# Fitting a minibinder to a Vibrio lipoprotein

The site on this Vibrio lipoprotein poses a problem of mixed chemistry. A greasy helical stretch near the N-terminus lies beside a surface rich in aspartate and arginine, so a binder must cover hydrocarbon while offering partners to charged and polar groups. All structures and binding effects described here came from computer prediction, not from experiments.

Target sequence: MKINALFPALFSALALMSGCSDVVSDEYSTYAQAKDERLFDRGWLPDILPEATVKIEVNNDLDANTSEGSFIINQSALSEFIGQLKPAESNNQFQFVDGDNVWVFKVGDDNLVSYTLNKREG

Starting binder, a helical protein of 84 residues: SLEAQAEAIVKAVEGYDAYELKQAIIKVYQKLDLFKHKLKQAEEALRTGKGGQKEVDLAKALREQIYVAETAIEKMEKMLKELQ

In silico complex, binder last:
């Protein structure tokens, strides 16, 4: 939890690099590509996406450690995917909580799932 | 030394169970991603003539912290495999 204290005041100096974007966009054609490029190991999406998932798009805010994006899942995997989640505020929104991270998934038309990642309020 | 810094991170997570260690690894990965992104920005500024000594010094510090983070992750992932 307090691992940040082991990286000295470098973070304060990094915040002074004005005019530069800290949001990084990445795309992965398939689940296998995302896994090979360690998307899940880096914590930007939980490793609960169906293996047939395609067109994974992420926009990661590296300062806030938040993310948003989308992916397309196979219709046959949709029920299993939702079954790993908890219902959220509406009938097409579901959440997954892991540690300090809360993902909210919104299941849209044509099996397009969008998501946001935010920190849990303590 | 850089190796000592990596060992300090590893020592900070001694005694963690597998879940706690996995969460710690994710946090180090997210710092690593930030350092790599900021390094690319500093290098771009230097390459395009928009940077100076501040960017040179920052890039050096970022390369060192990237090495520390990668070394710590390697060791922590080995620890995680032994717990699972």
């Amino acid at each position: 939890m307090k691992i940040n204290a082991l990286f000295p005041a470098l973070f304060s100096a990094l915040a002074l690099m004005s005019g530069c974007s800290d949001v990084v966009s990445d795309e992965y054609s398939t689940y296998a590509q995302a896994k090979d490029e360690r998307l899940f190991d880096r914590g930007w999406l939980p490793d609960i996406l169906p293996e047939a998932t395609v067109k994974i798009e992420v926009n990661n805010d590296l300062d806030a450690n938040t993310s948003e994006g989308s992916f397309i899942i196979n219709q046959s995997a949709l029920s299993e995917f939702i079954g790993q989640l908890k219902p959220a505020e509406s009938n097409n929104q579901f959440q997954f909580v892991d540690g300090d991270n809360v993902w909210v998934f919104k299941v849209g038309d044509d099996n397009l799932v969008s998501y946001t990642l935010n920190k849990r309020e303590g | 030394s850089l190796e000592a810094q990596a060992e300090a991170i590893v020592k900070a997570v001694e005694g963690y169970d597998a879940y706690e260690l996995k969460q710690a690894i994710i946090k180090v990965y997210q710092k690593l991603d930030l350092f790599k992104h900021k390094l690319k920005q500093a290098e771009e500024a230097l390459r395009t003539g928009k940077g100076g000594q501040k960017e040179v010094d920052l890039a050096k510090a970022l390369r060192e912290q990237i090495y520390v983070a990668e070394t710590a992750i390697e060791k922590m992932e080995k620890m995680l495999k032994e717990l699972q």

Each mutant was compared with the parent sequence, meaning the best design up to that point.

## K31->S, H37->F and Q65->L

Carrying K31->S, H37->F and Q65->L, the binder was predicted to bind more weakly than the parent sequence. Binder K31 and H37 had hydrogen-bonded to target N4 and the S21 backbone, while binder Q65 lay against target F7 and L10. Phenylalanine cannot replace histidine's hydrogen bond, but without a reliable docked structure, no single mutation could be blamed.

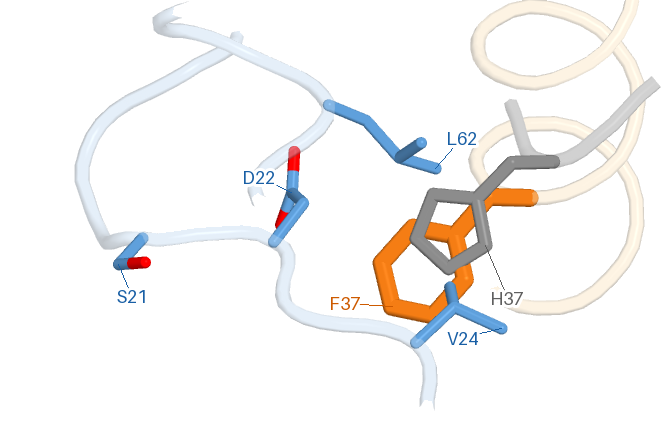
H37->F near target S21, D22, V24 and L62, with the old side chain gray, the new one orange and target residues blue. Dashes in these pictures mark polar contacts in a single prediction; the text follows the consensus of the predictions, so the two can differ.

## K31->Y

The predicted status of K31->Y was sharply diminished affinity. Binder K31, on helix 2, had hydrogen-bonded to target N4, and the mutant found no dependable placement. A rigid ring may have fitted poorly where a flexible chain had been.

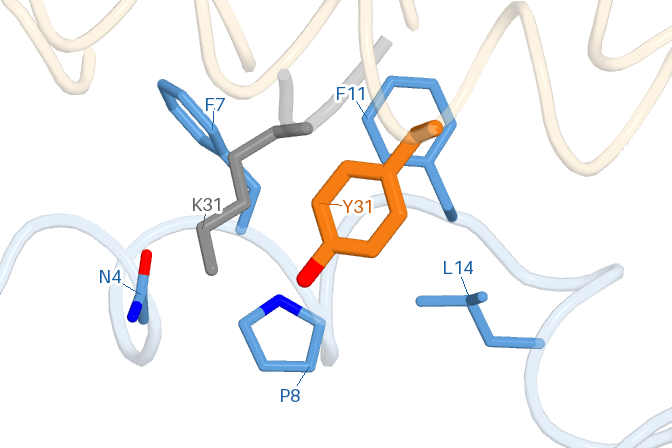
K31->Y near target N4, F7 and F11.

## Y19->I

With Y19->I, affinity was expected to hold steady. Binder Y19 had hydrogen-bonded to target D98 and the G99 backbone, whereas isoleucine made no lasting contact. Binder Q30 gained packing against target W44. The tyrosine's bonds seemed dispensable, but the mutation offered no advantage and was dropped.

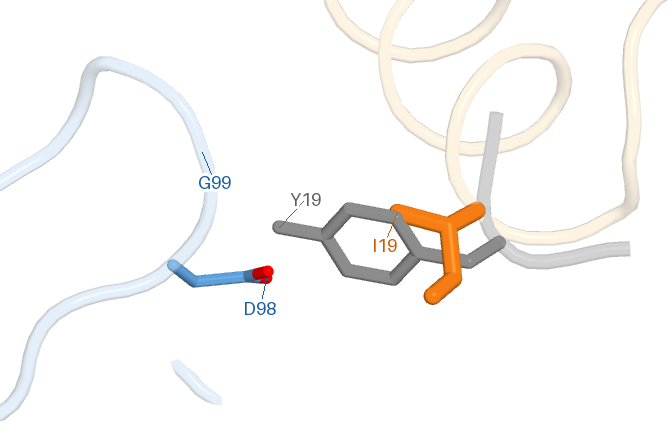
Y19->I near target D98 and G99.

## Q23->L, V28->T and D33->Y

The mutant carrying Q23->L, V28->T and D33->Y was modelled as a much weaker binder, and its position was uncertain. Binder Q23 had hydrogen-bonded to target D98, and binder V28 had touched target I3. Binder D33 had formed a salt bridge with target R42 and a hydrogen bond with target W44. Removing that carboxylate was a plausible cost, though it was not tested separately.

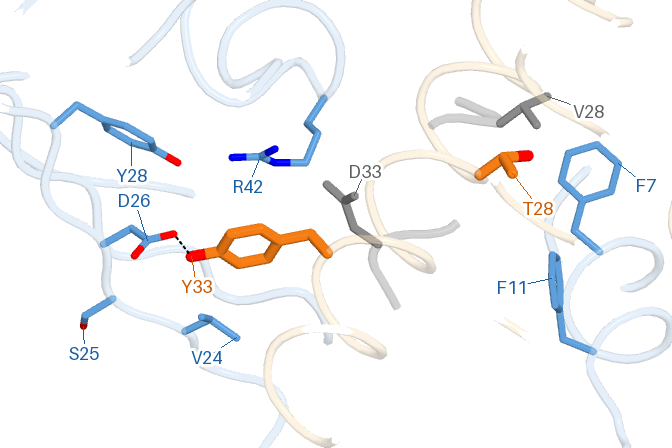
D33->Y and V28->T, with target F7, F11, V24 and R42.

## Q30->T and Q41->I

Q30->T with Q41->I diminished predicted affinity and left the docking unresolved. Binder Q30 had rested against target N65, and binder Q41 had hydrogen-bonded to the target's S21 backbone. Both replacements are shorter and beta-branched, which may have cost reach or helix stability.

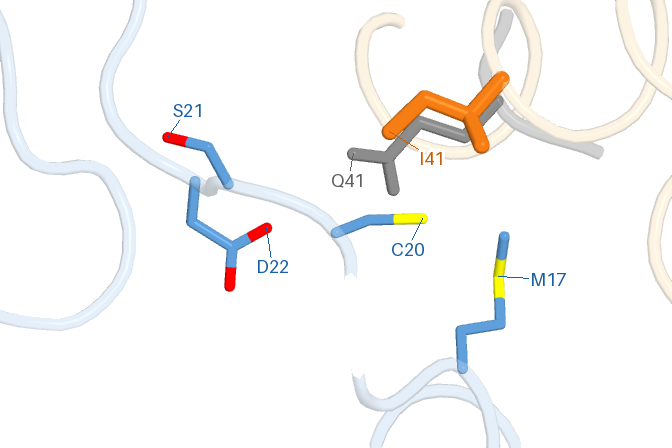
Q41->I near target M17, C20, S21 and D22.

## A12->P, Y16->E and Q23->I

Given A12->P, Y16->E and Q23->I, affinity was expected to fall. Binder A12 and Y16 had only grazed target L6 and M1, respectively. Proline could have disrupted helix 1, and isoleucine could not keep binder Q23's hydrogen bond to target D98. No trustworthy complex emerged to distinguish these explanations.

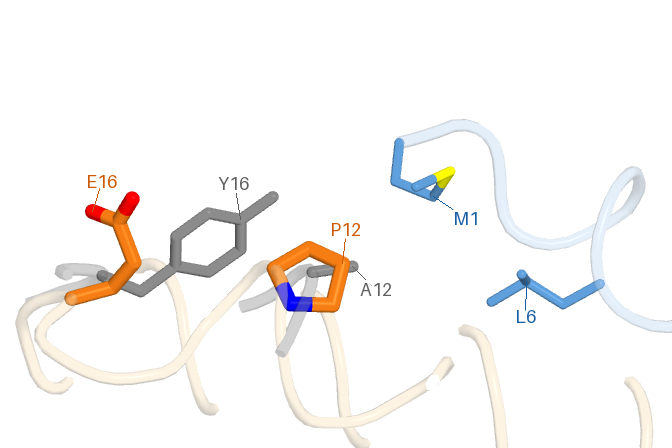
A12->P and Y16->E near target M1 and L6.

## I26->K and K31->Q

Carrying I26->K and K31->Q, the binder was predicted to be about as strong as the parent sequence. Binder K26 kept isoleucine's contact with target G43 and added a salt bridge to target D98. Binder Q31 leaned on target F7 instead of bonding to target N4. Gains and losses may have cancelled, and neither mutation was kept.

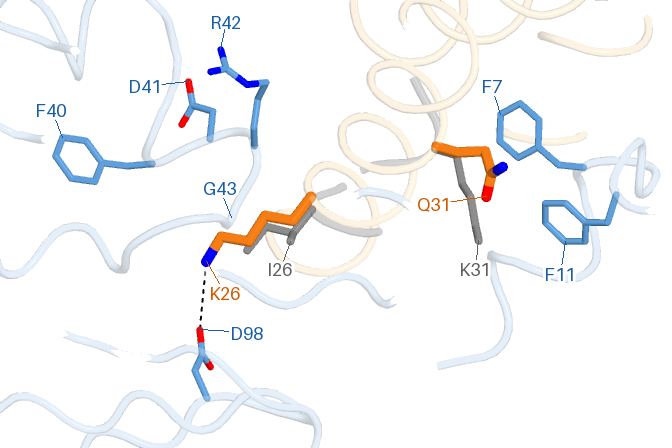
I26->K and K31->Q near target F7, G43 and D98.

## Q23->H, K31->Q and Q41->K

The computed status of Q23->H, K31->Q and Q41->K was retained affinity. The binder shifted, with its H23 preserving the hydrogen bond to target D98 and its Q31 moving onto target F11. Binder K41 exchanged the bond to the target's S21 backbone for a salt bridge with target D22. Again a new ion pair came without net benefit, and the parent sequence stayed.

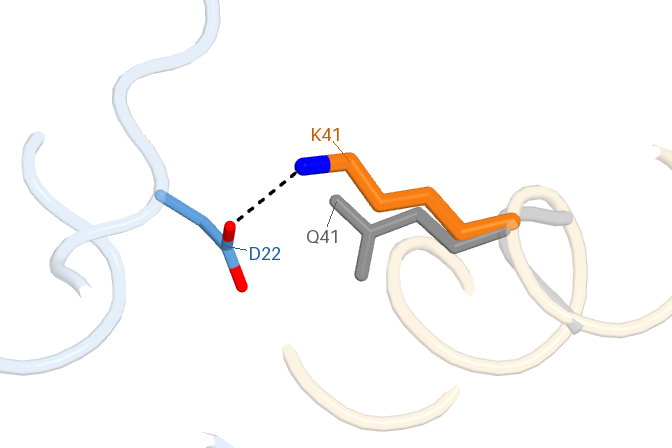
Q41->K near target D22, with the old binder laid onto the new pose.

## L34->I and K38->H

With L34->I and K38->H, affinity was expected to fall steeply, and no convincing binding arrangement appeared. Binder L34 had covered target L62. Binder K38 had laid its hydrocarbon chain on target L14 and paired its charge with target D22. Histidine, shorter and mostly neutral, would struggle to do both, although the isoleucine might also have contributed.

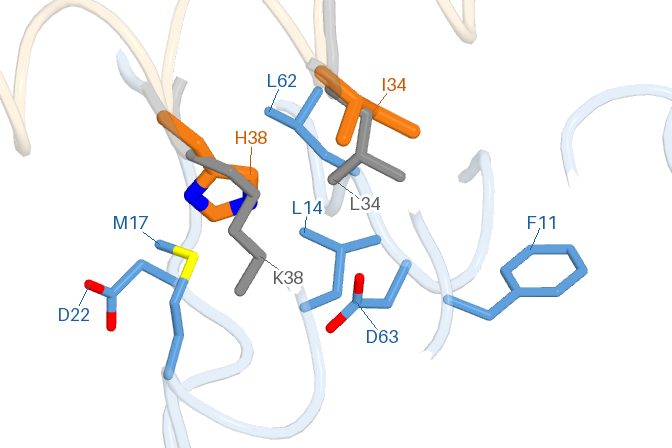
K38->H and L34->I near target L14, D22 and L62.

## A12->M, Y19->Q and I26->Y

Carrying A12->M, Y19->Q and I26->Y, the mutant was predicted to be a stronger binder, and it became the parent sequence. Where alanine had scarcely reached target L6, binder M12 spread across target M1, K2, I3 and L6. Binder Q19 kept a hydrogen bond to target D98, and binder Y26 covered target D41 as well as G43. Binder K22 also gained a salt bridge to target D98. Fuller coverage of both surfaces probably helped, but the credit belonged to the set.

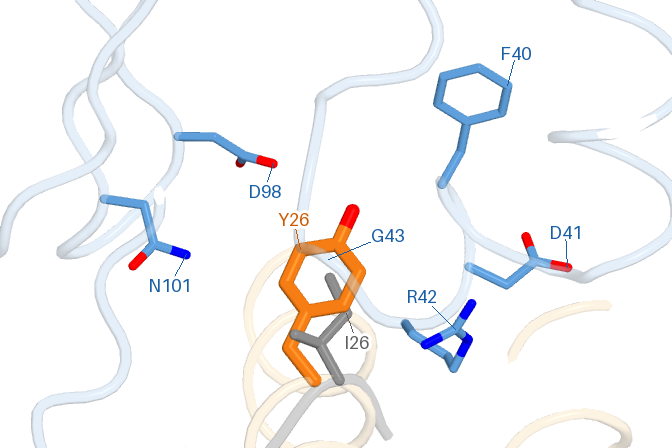
I26->Y near target D41, G43 and D98.

## K31->Y on the M12/Q19/Y26 background

Here K31->Y greatly diminished predicted affinity. Lysine had lain against target N4 and F7, whereas tyrosine touched target F7, P8, F11 and L14. The binder shifted, and its F35 left target F7. The ring apparently found hydrophobic partners at the expense of the overall fit.

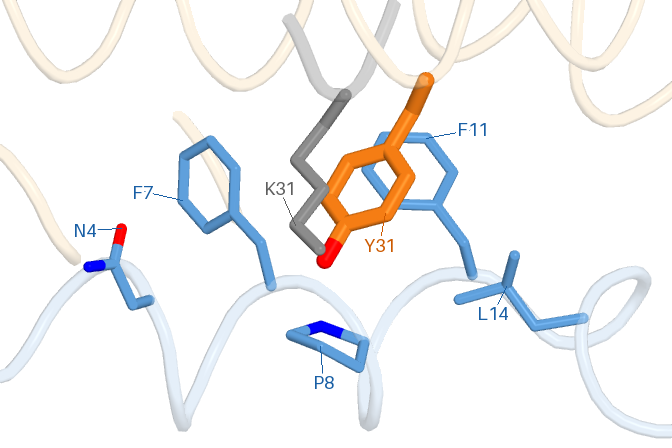
K31->Y near target N4, F7, P8, F11 and L14.

## Y29->F and A69->L

Given Y29->F and A69->L, affinity was expected to rise, and both mutations were carried forward. Binder F29 lost the hydrogen bond to target R38 but packed against target R38, D41 and R42, suggesting that the ring mattered more than the hydroxyl. On helix 3, binder L69 offered target F7 more hydrocarbon than alanine had. Either mutation, or both, could have produced the gain.

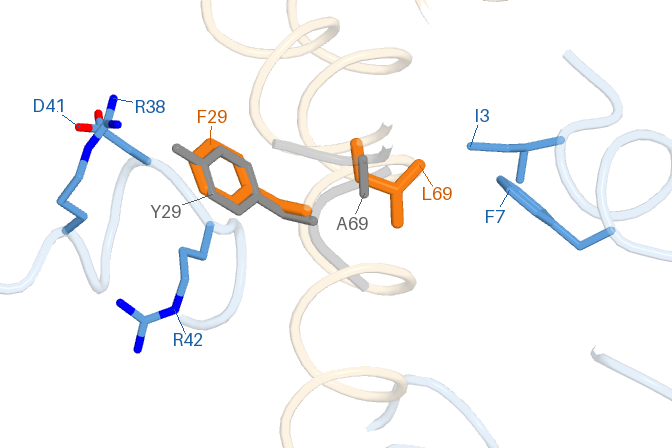
Y29->F and A69->L near target F7, R38, D41 and R42.

## M12->Q and K38->W

The mutant carrying M12->Q and K38->W was modelled as a weaker binder. Binder Q12 hydrogen-bonded to the target's K2 backbone but gave up methionine's contact with target L6. Binder W38 touched target F11 and L14 but lost lysine's salt bridge to target D22. Each swap arguably mismatched its surroundings, removing hydrocarbon near a leucine or charge near an aspartate.

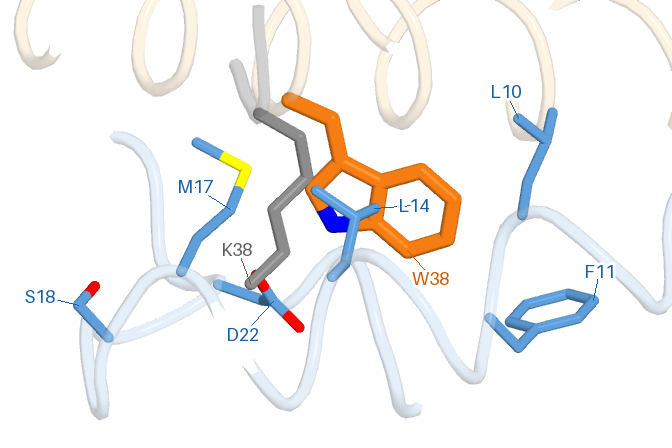
K38->W near target F11, L14, M17 and D22.

## K31->Y on the F29/L69 background

The computed status of K31->Y was once more severely diminished affinity. Tyrosine kept lysine's contacts with target I3 and F11 and touched target N4, but did not hydrogen-bond to it. Since glutamine had been tolerated in combinations without that bond, ring bulk seemed a likelier problem than the lost bond or charge.

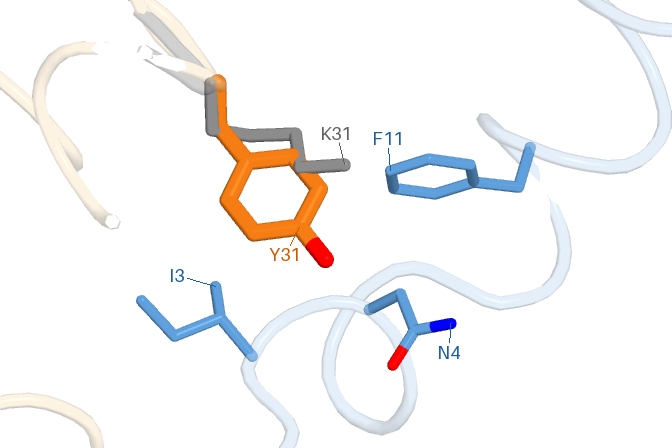
K31->Y near target I3, N4 and F11.

## I25->L

With I25->L, affinity was expected to rise, and the mutant became the parent sequence. Neither side chain made sustained contact with the target, so direct contacts could not explain this. Nearby, binder Y26 gained a hydrogen bond to target D98, and binder Q30 gained one to the target's R42 backbone. Leucine suits helices better than isoleucine and may have helped helix 2 position these neighbours.

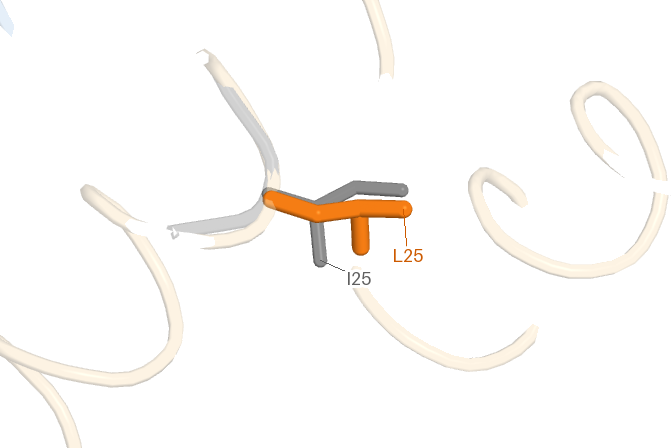
I25->L, with no target residue close enough to be drawn.

## L69->F

Carrying L69->F, the binder was predicted to be about as strong as before, so leucine stayed. Phenylalanine kept the contact with target F7 and also reached target I3. However, binder K31 left target I3 and binder F35 left target F7, so the larger side chain seemed mostly to redistribute packing.

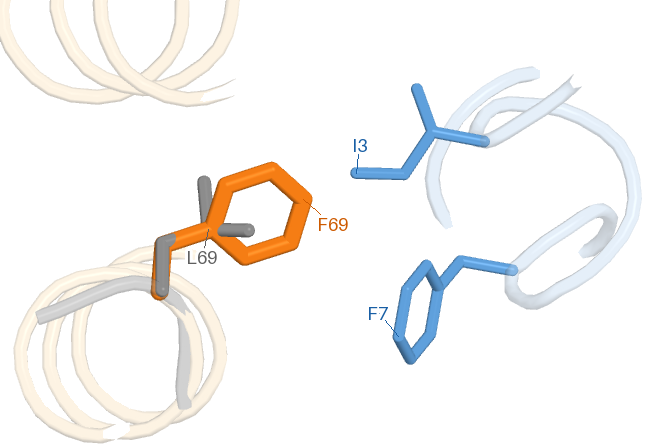
L69->F near target I3 and F7.

## H37->R

H37->R sharply diminished predicted affinity. Arginine kept histidine's packing against target V24 and L62, but replaced the hydrogen bond to the target's S21 backbone with a salt bridge to target D22. Binder Y26 also lost its bond to target D98. A compact polar ring apparently suited this spot better than a long cation.

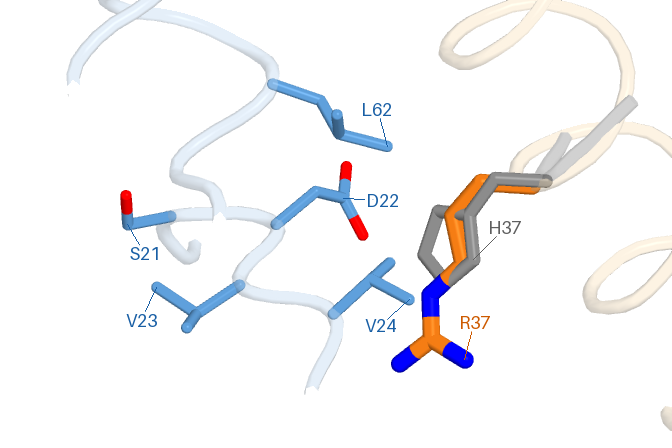
H37->R near target S21, D22, V24 and L62.

## K27->L

Given K27->L, affinity was expected to drop a long way. Binder L27 touched target M1 and I3 in place of lysine's salt bridge to target D100, and binder K22 lost its salt bridge to target D98. The new hydrophobic contacts seemingly could not repay a loosened hold on this acidic patch.

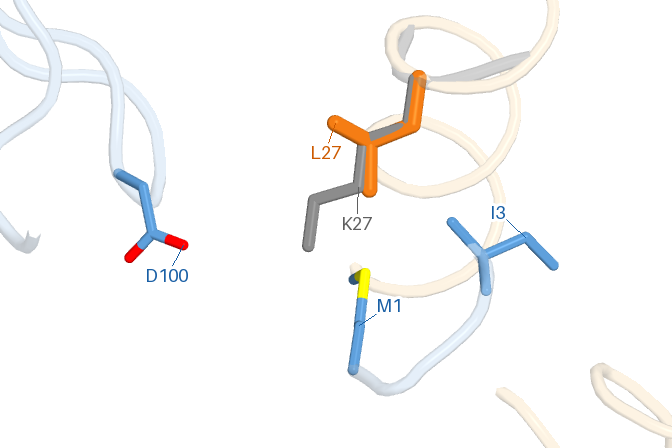
K27->L near target M1, I3 and D100.

## V28->I, A42->G and L62->N

Carrying V28->I, A42->G and L62->N, the binder was predicted to be weaker than the parent sequence. Binder position 28 switched from target I3 to L6, while G42, like alanine, only brushed target M17. Binder N62 gave up leucine's packing on target L10. A polar amide beside a greasy helix and a flexible glycine within helix 2 were both plausible liabilities.

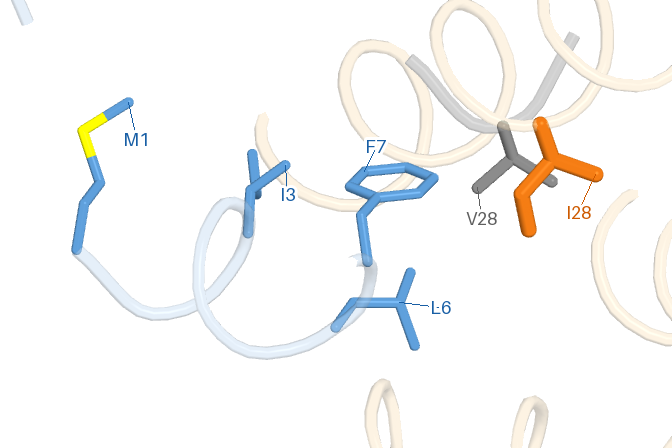
V28->I near target M1, I3, L6 and F7.

## The resulting design

The best design combined A12->M, Y19->Q, I25->L, I26->Y, Y29->F and A69->L. It was predicted to bind far better than the starting binder, through a confidently modelled interface.

Final sequence: SLEAQAEAIVKMVEGYDAQELKQALYKVFQKLDLFKHKLKQAEEALRTGKGGQKEVDLAKALREQIYVLETAIEKMEKMLKELQ

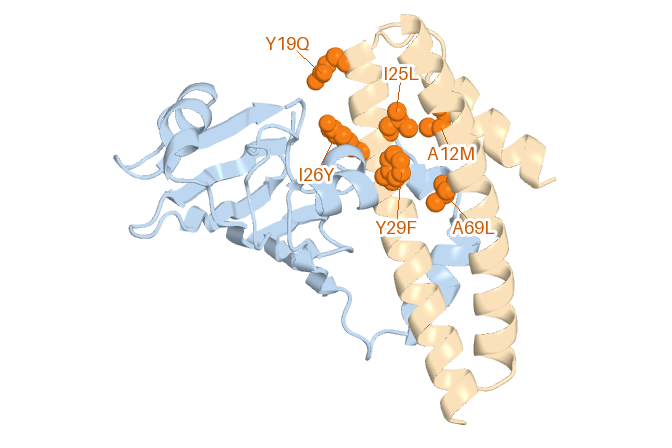
The whole final complex, with the target pale blue, the binder pale orange and side chains that differ from the start as orange spheres.

## What this target wants

The predictions favored hydrophobic cover for the target's N-terminal helical stretch, supplied by binder I9, M12, V28, F35, L58, L62 and L69. They also favored aromatic rings at binder positions 26 and 29, lying against the target's R38 to G43 segment, and leucine behind the interface at position 25.

On the polar surface, the favored design paired binder K27 with target D100, D33 with target R42 and W44, and K38 with target D22. Binder H37 bonded to the target's S21 backbone, while binder Q19, K22, Q23 and Y26 surrounded target D98. Of these, K27 and H37 had the clearest support, because each was replaced alone.

The substitutions most clearly disfavored in the binder were tyrosine at 31, leucine at 27 and arginine at 37. Each made new contacts in at least one model yet lowered predicted affinity, so an added contact should be weighed against what it displaces.